# Side-chain replacements in a nanobody modelled against a Synergistaceae protein

The target was a dinitrogenase iron-molybdenum cofactor biosynthesis domain-containing protein from Synergistaceae, possibly a single domain of it. Its site comprised two helices and a neighbouring β-strand, and the binder was a 124-residue nanobody. All structures and binding outcomes here were computed, and none was measured.

Target sequence: MTIAVAAEGNTGDSKTSDRFARSPWFLLFSEDGRFLKALKTDPSEHGAAAMAVGLLAENGVQVVLAPQLGPNAVTALRQGDIKAYACSAATAQEAVKLYLSGDLERLA

Starting nanobody: QVQLQQSGGGLVQAGGSLRLSCAASGRTSISGIVGWFRQAPGKEREFVGGISRRGDIITYADSVRGRFTISRDDAKATVYLQMNSLKPEDTAVYYCATPSLRSEGVVVYVKPIWGQGTQVTVSS

Residues are numbered sequentially along each chain, not by an antibody scheme. Initially, the binder's CDR3 loop paired with the target strand at Ala38 and Lys40. CDR1, CDR2 and two framework phenylalanines covered the target helices around Ala50, Met51 and Gln79. Each variant was made from the running best and compared with it.

## V108R

V108R was predicted to weaken binding greatly. Val108 in CDR3 had formed backbone hydrogen bonds with target Ala38 and Lys40 while resting on Leu39. With arginine, no reliable pose emerged. A long cation probably suited this hydrophobic, lysine-flanked spot poorly, and the starting design was kept.

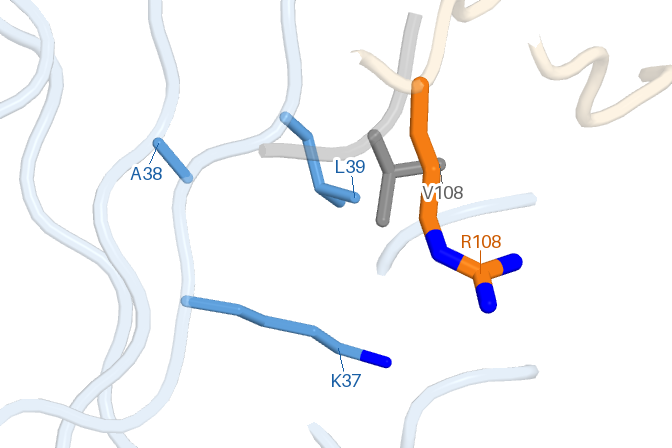
V108R beside target Lys37, Ala38 and Leu39, with the old side chain gray, the new one orange and target residues blue. Here and below, any dashes link polar atoms that lie close in one sampled model; the text counts only contacts that most of the models share.

## I33N and V107W

Together, I33N in CDR1 and V107W in CDR3 sharply reduced predicted binding. Ile33 had covered target Met51 and Gly54, and Val107 had met target Trp25. The variant could not be placed with confidence and was dropped. Either polarity at 33 or bulk at 107 could have been responsible.

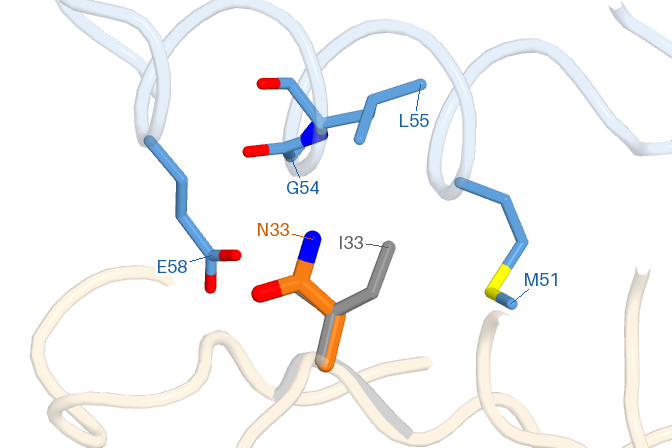
I33N, laid onto the earlier pose, near target Met51, Gly54, Leu55 and Glu58.

## S52D and P99L

S52D with P99L gave a much tighter predicted binder, which became the running best. In CDR3, Pro99 had only grazed target Met51, whereas leucine packed against both Met51 and Leu55, plausibly burying more hydrophobic helix surface. In CDR2, Ser52 had lacked a steady contact, and aspartate merely brushed target Glu58. Binder Ile33 also gained target Leu55, and binder Thr59 gained target Ala76.

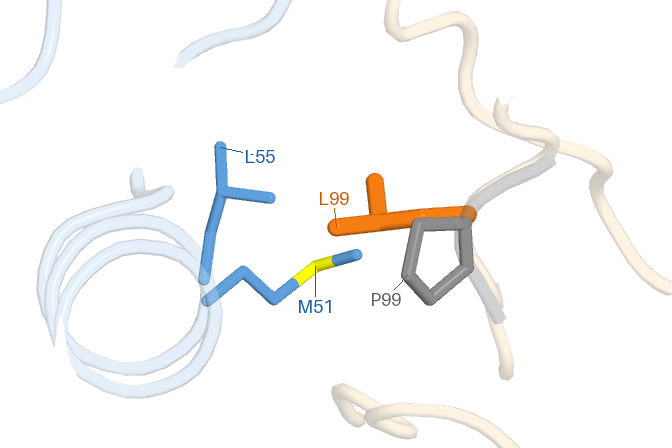
P99L beside target Met51 and Leu55.

## L101I and Y109L

The binder with L101I and Y109L was a far weaker predicted hit and was discarded. In CDR3, isoleucine lost the faint contact of Leu101 with target Leu55, while Leu109 lay against target Lys40 as tyrosine had. CDR2 lost packing on target Ala76 and Gly80. These modest changes did not readily explain so large a decline.

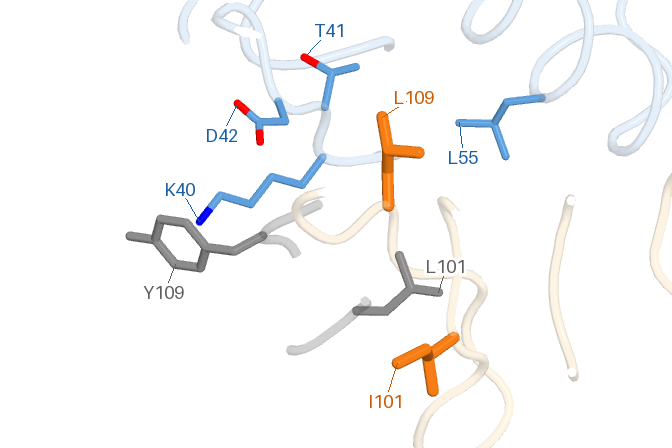
Y109L and L101I near target Lys40, Thr41, Asp42 and Leu55, with the old binder laid onto the new pose.

## R53Y and I57L

With R53Y and I57L in CDR2, the binder was expected to rank far below the running best. The backbone hydrogen bond from Arg53 to target Glu58 vanished, and residue 57 moved from target Gln79 and Gly80 to Glu58. The whole pose shifted, gaining framework contacts while Ile33 lost target Gly54 and Leu55. This suggested that CDR2 helped to position the binder, and neither replacement was kept.

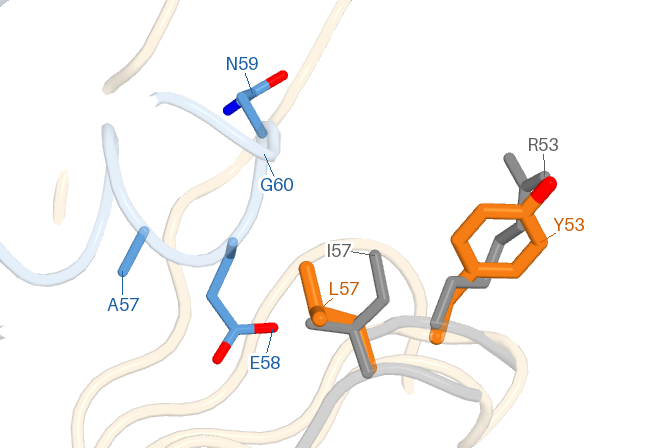
I57L and R53Y near target Ala57, Glu58, Asn59 and Gly60, with the old binder laid onto the new pose.

## V110N and P112E

The predicted affinity of the V110N and P112E variant came out far behind. Val110 had hydrogen-bonded to the backbone of target Lys40 and packed on Lys40, Thr41 and Leu55, while Pro112 had met target Glu45. No dependable pose remained, and the pair was rejected. Asparagine may have sacrificed hydrophobic packing, and glutamate may have repelled Glu45.

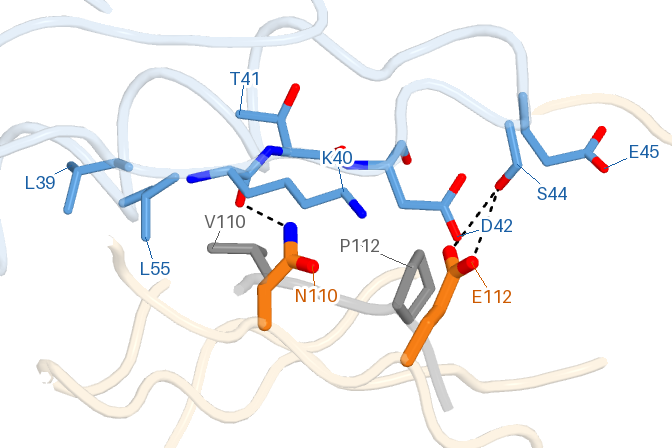
V110N and P112E near target Leu39, Lys40, Glu45 and Leu55.

## T59I

T59I left predicted binding about unchanged and was not adopted. This CDR2 residue stayed on target Ala50 and exchanged Ala76 for Gln79. Both side chains are β-branched, and the threonine hydroxyl appeared dispensable.

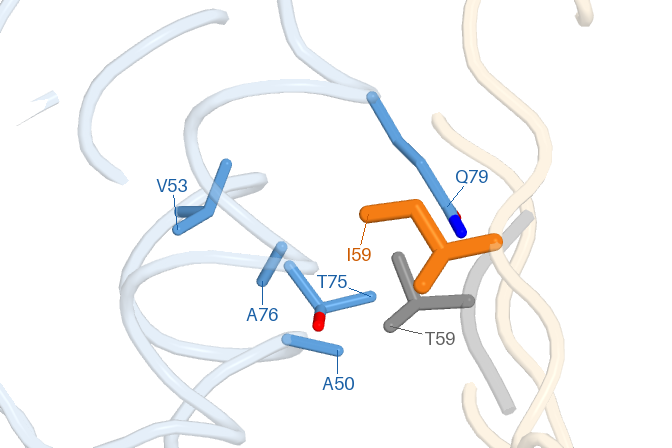
T59I among target Ala50, Val53, Thr75, Ala76 and Gln79.

## D52P and Y109N

D52P in CDR2 and Y109N in CDR3 left modelled binding much as it was, so the running best stood. Proline lost the marginal contact with target Glu58, and asparagine only skimmed target Lys40, where tyrosine had packed. Binder Ile33 gained a backbone hydrogen bond to target Glu58, but packing on target Leu55 and Ala76 was reduced. Neither original side chain seemed essential.

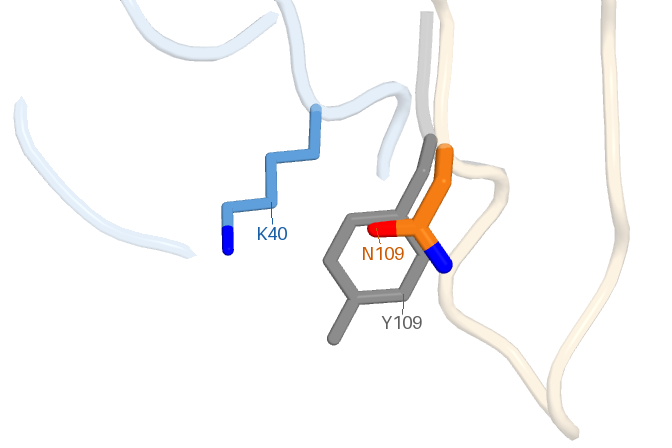
Y109N beside target Lys40.

## I33V and R53Q

Combining I33V and R53Q gave a much looser predicted binder, which was set aside. Ile33 had spanned target Met51, Gly54, Leu55 and Glu58, and the Arg53 backbone had bonded to Glu58. No credible pose was found. As in the R53Y variant, a positive charge near that glutamate had been removed, a possible shared cause.

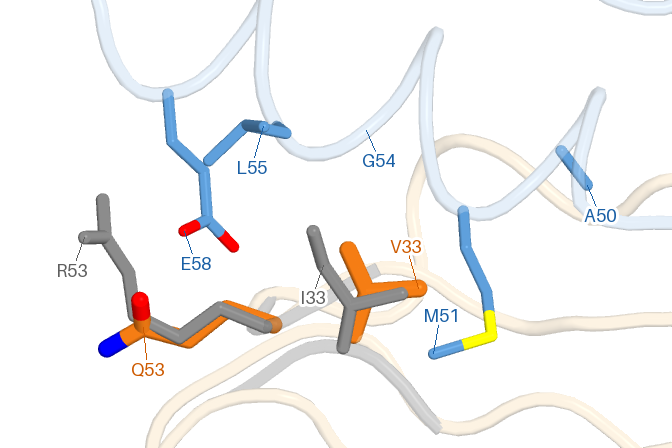
I33V and R53Q, laid onto the earlier pose, near target Ala50, Met51, Gly54, Leu55 and Glu58.

## D52S and I57V

The binder with D52S and I57V was a comparable predicted hit and was not carried forward. Serine grazed target Glu58 as aspartate had. Valine kept only a light touch on target Gly80, where isoleucine had packed on Gln79 and Gly80. Since restoring Ser52 had no evident cost here, P99L was the likelier source of the earlier gain.

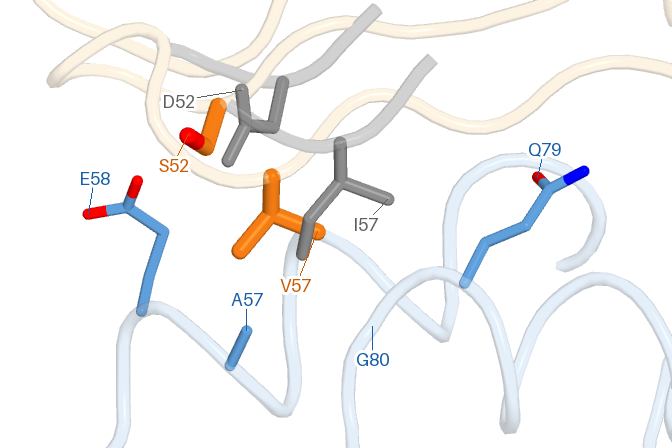
I57V and D52S near target Ala57, Glu58, Gln79 and Gly80.

## L101Y

With L101Y, the binder was predicted to rank well below the running best, which was retained. Leu101 had only just reached target Leu55, yet tyrosine left no trustworthy pose. Contacts did not explain this. Considering the L101I variant too, leucine's particular shape may have supported the CDR3 conformation.

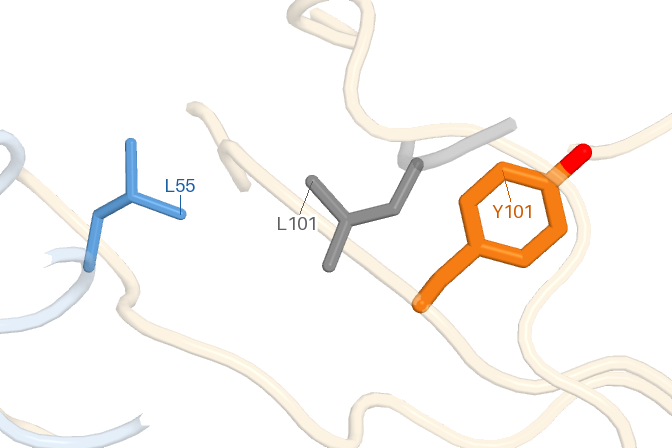
L101Y, laid onto the earlier pose, near target Leu55.

## I33V and P112L

The modelled affinity of the I33V and P112L variant came out ahead, making it the running best. Valine kept target Met51 and Gly54 but gave up Leu55 and Glu58. Leu112 retained proline's contact with target Glu45 and added Met51, perhaps enclosing the methionine more fully. Neither replacement was isolated, but valine was evidently acceptable, casting suspicion on R53Q in the earlier pair.

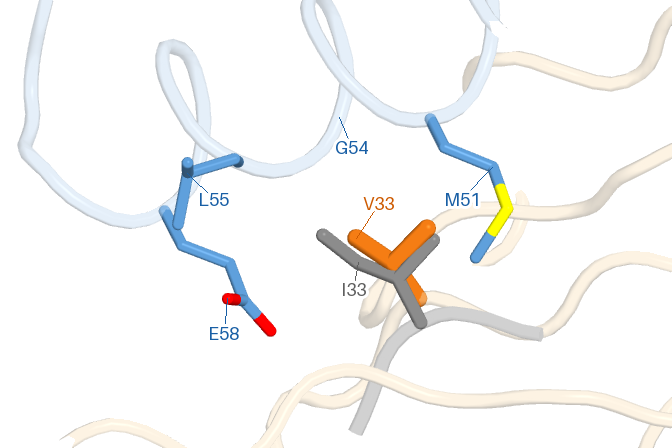
I33V beside target Met51, Gly54, Leu55 and Glu58.

## I57T and T59A

I57T with T59A weakened predicted binding and was dropped. Ile57 had by then contacted target Val53, Ala76, Gln79 and Gly80, and Thr59 had covered target Ala50 and Ala76. The smaller side chains only brushed the helices. Binder Ile58 gained target Ala50 but lost its backbone hydrogen bond to Gln79. Reduced nonpolar contact was a plausible cause.

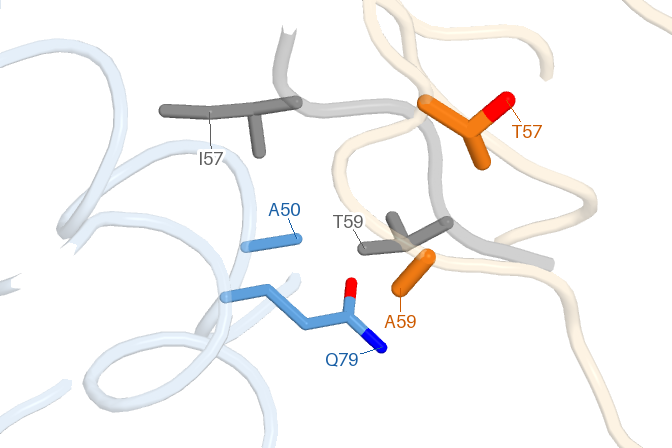
I57T and T59A near target Ala50 and Gln79, with the old binder laid onto the new pose.

## D56G and V106F

D56G in CDR2 and V106F in CDR3 lowered expected binding and were not kept. Phenylalanine preserved the backbone hydrogen bond to target Ala38 but lost valine's packing on Phe35. Glycine gave up a slight contact with target Gln79, and binder Arg53 and Ile57 lost packing too. A more flexible CDR2 or an ill-fitting ring could each have contributed.

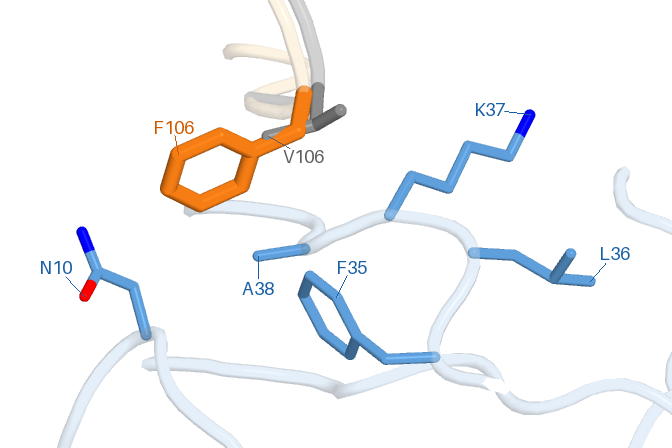
V106F near target Asn10, Phe35, Leu36, Lys37 and Ala38.

## I57F

I57F gave a looser predicted binder than the running best, which stood. The ring kept all of isoleucine's target partners and added Gly54, but binder Ile58 lost its backbone hydrogen bond to target Gln79. The extra bulk may have displaced the CDR2 backbone, outweighing the added packing.

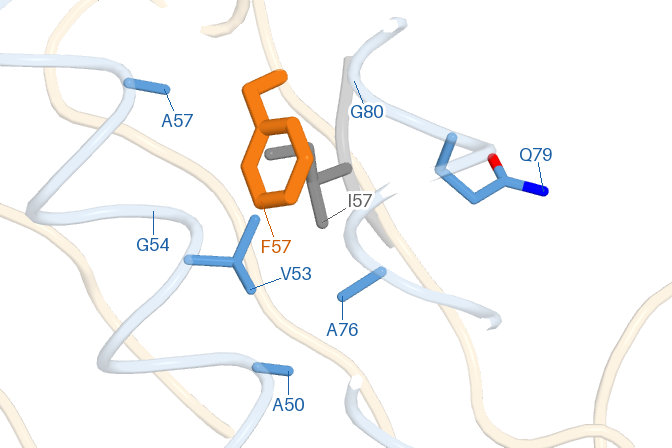
I57F among target Ala50, Val53, Gly54, Ala57, Ala76, Gln79 and Gly80.

## I30T

The binder with I30T was a stronger predicted hit and became the running best. Ile30 in CDR1 had made no steady target contact, and threonine scarcely reached target Glu58. So faint a contact did not explain the gain, although a polar residue may have helped the loop settle beside the glutamate.

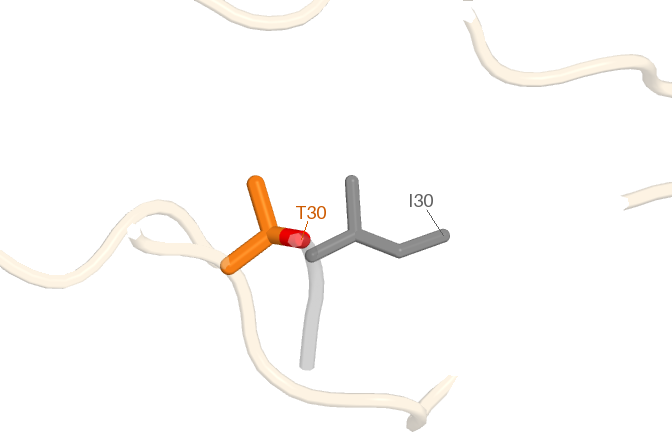
I30T, with no target residue close enough to be drawn.

## V33D and V110W

With V33D and V110W, the binder was expected to rank far below the running best and was rejected. Tryptophan preserved valine's contacts with target Lys40 and Leu55 and added Phe26, Leu39, Thr41 and Ala52. Aspartate, however, traded packing on target Met51 and Gly54 for a like charge near Glu58, which binder Asp52 now also approached. Binder Gly32 and Arg53 lost contacts with that glutamate, and Leu99 lost target Leu55. Repulsion was a likely cause, though tryptophan's own effect remained unknown.

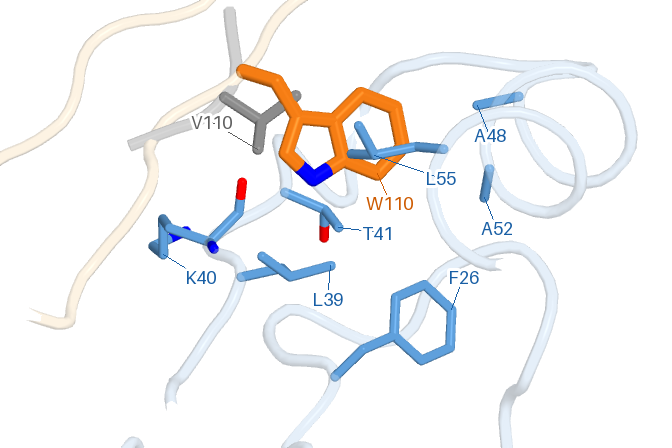
V110W among target Phe26, Leu39, Lys40, Thr41, Ala48, Ala52 and Leu55.

## The final design and the target's preferences

The best design carried I30T, I33V, S52D, P99L and P112L. It was predicted to bind far better than the starting nanobody, with a confidently modelled interface.

Final nanobody: QVQLQQSGGGLVQAGGSLRLSCAASGRTSTSGVVGWFRQAPGKEREFVGGIDRRGDIITYADSVRGRFTISRDDAKATVYLQMNSLKPEDTAVYYCATLSLRSEGVVVYVKLIWGQGTQVTVSS

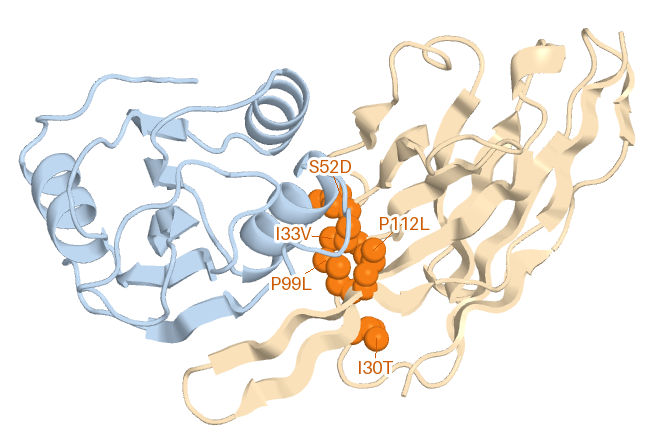
The final complex, with the target pale blue, the binder pale orange and side chains that differ from the start as orange spheres.

The predictions favored aliphatic cover of target Met51 and Leu55, with leucine at binder position 99 and valine or isoleucine at 33, joined by Leu112 and framework Phe37. Along the target strand, they favored backbone pairing through binder Val106, Val108 and Val110, while position 109 seemed more permissive.

Target Glu58 was best served by hydrogen-bond donors and a positive charge: binder Ser31 and Gly32 bonded to it, and Arg53 formed a salt bridge. Between the target helices, the models preferred a β-branched aliphatic residue at binder position 57 and threonine or isoleucine at 59, with the Ile58 backbone bonded to target Gln79. Threonine was preferred to isoleucine at binder position 30.

Single replacements in the binder argued against arginine at 108, tyrosine at 101 and phenylalanine at 57. Paired replacements argued, less certainly, against losing Arg53, placing polar residues at 33 or 110, and adding acids beside target Glu45 or Glu58. More contact alone did not ensure better predicted binding.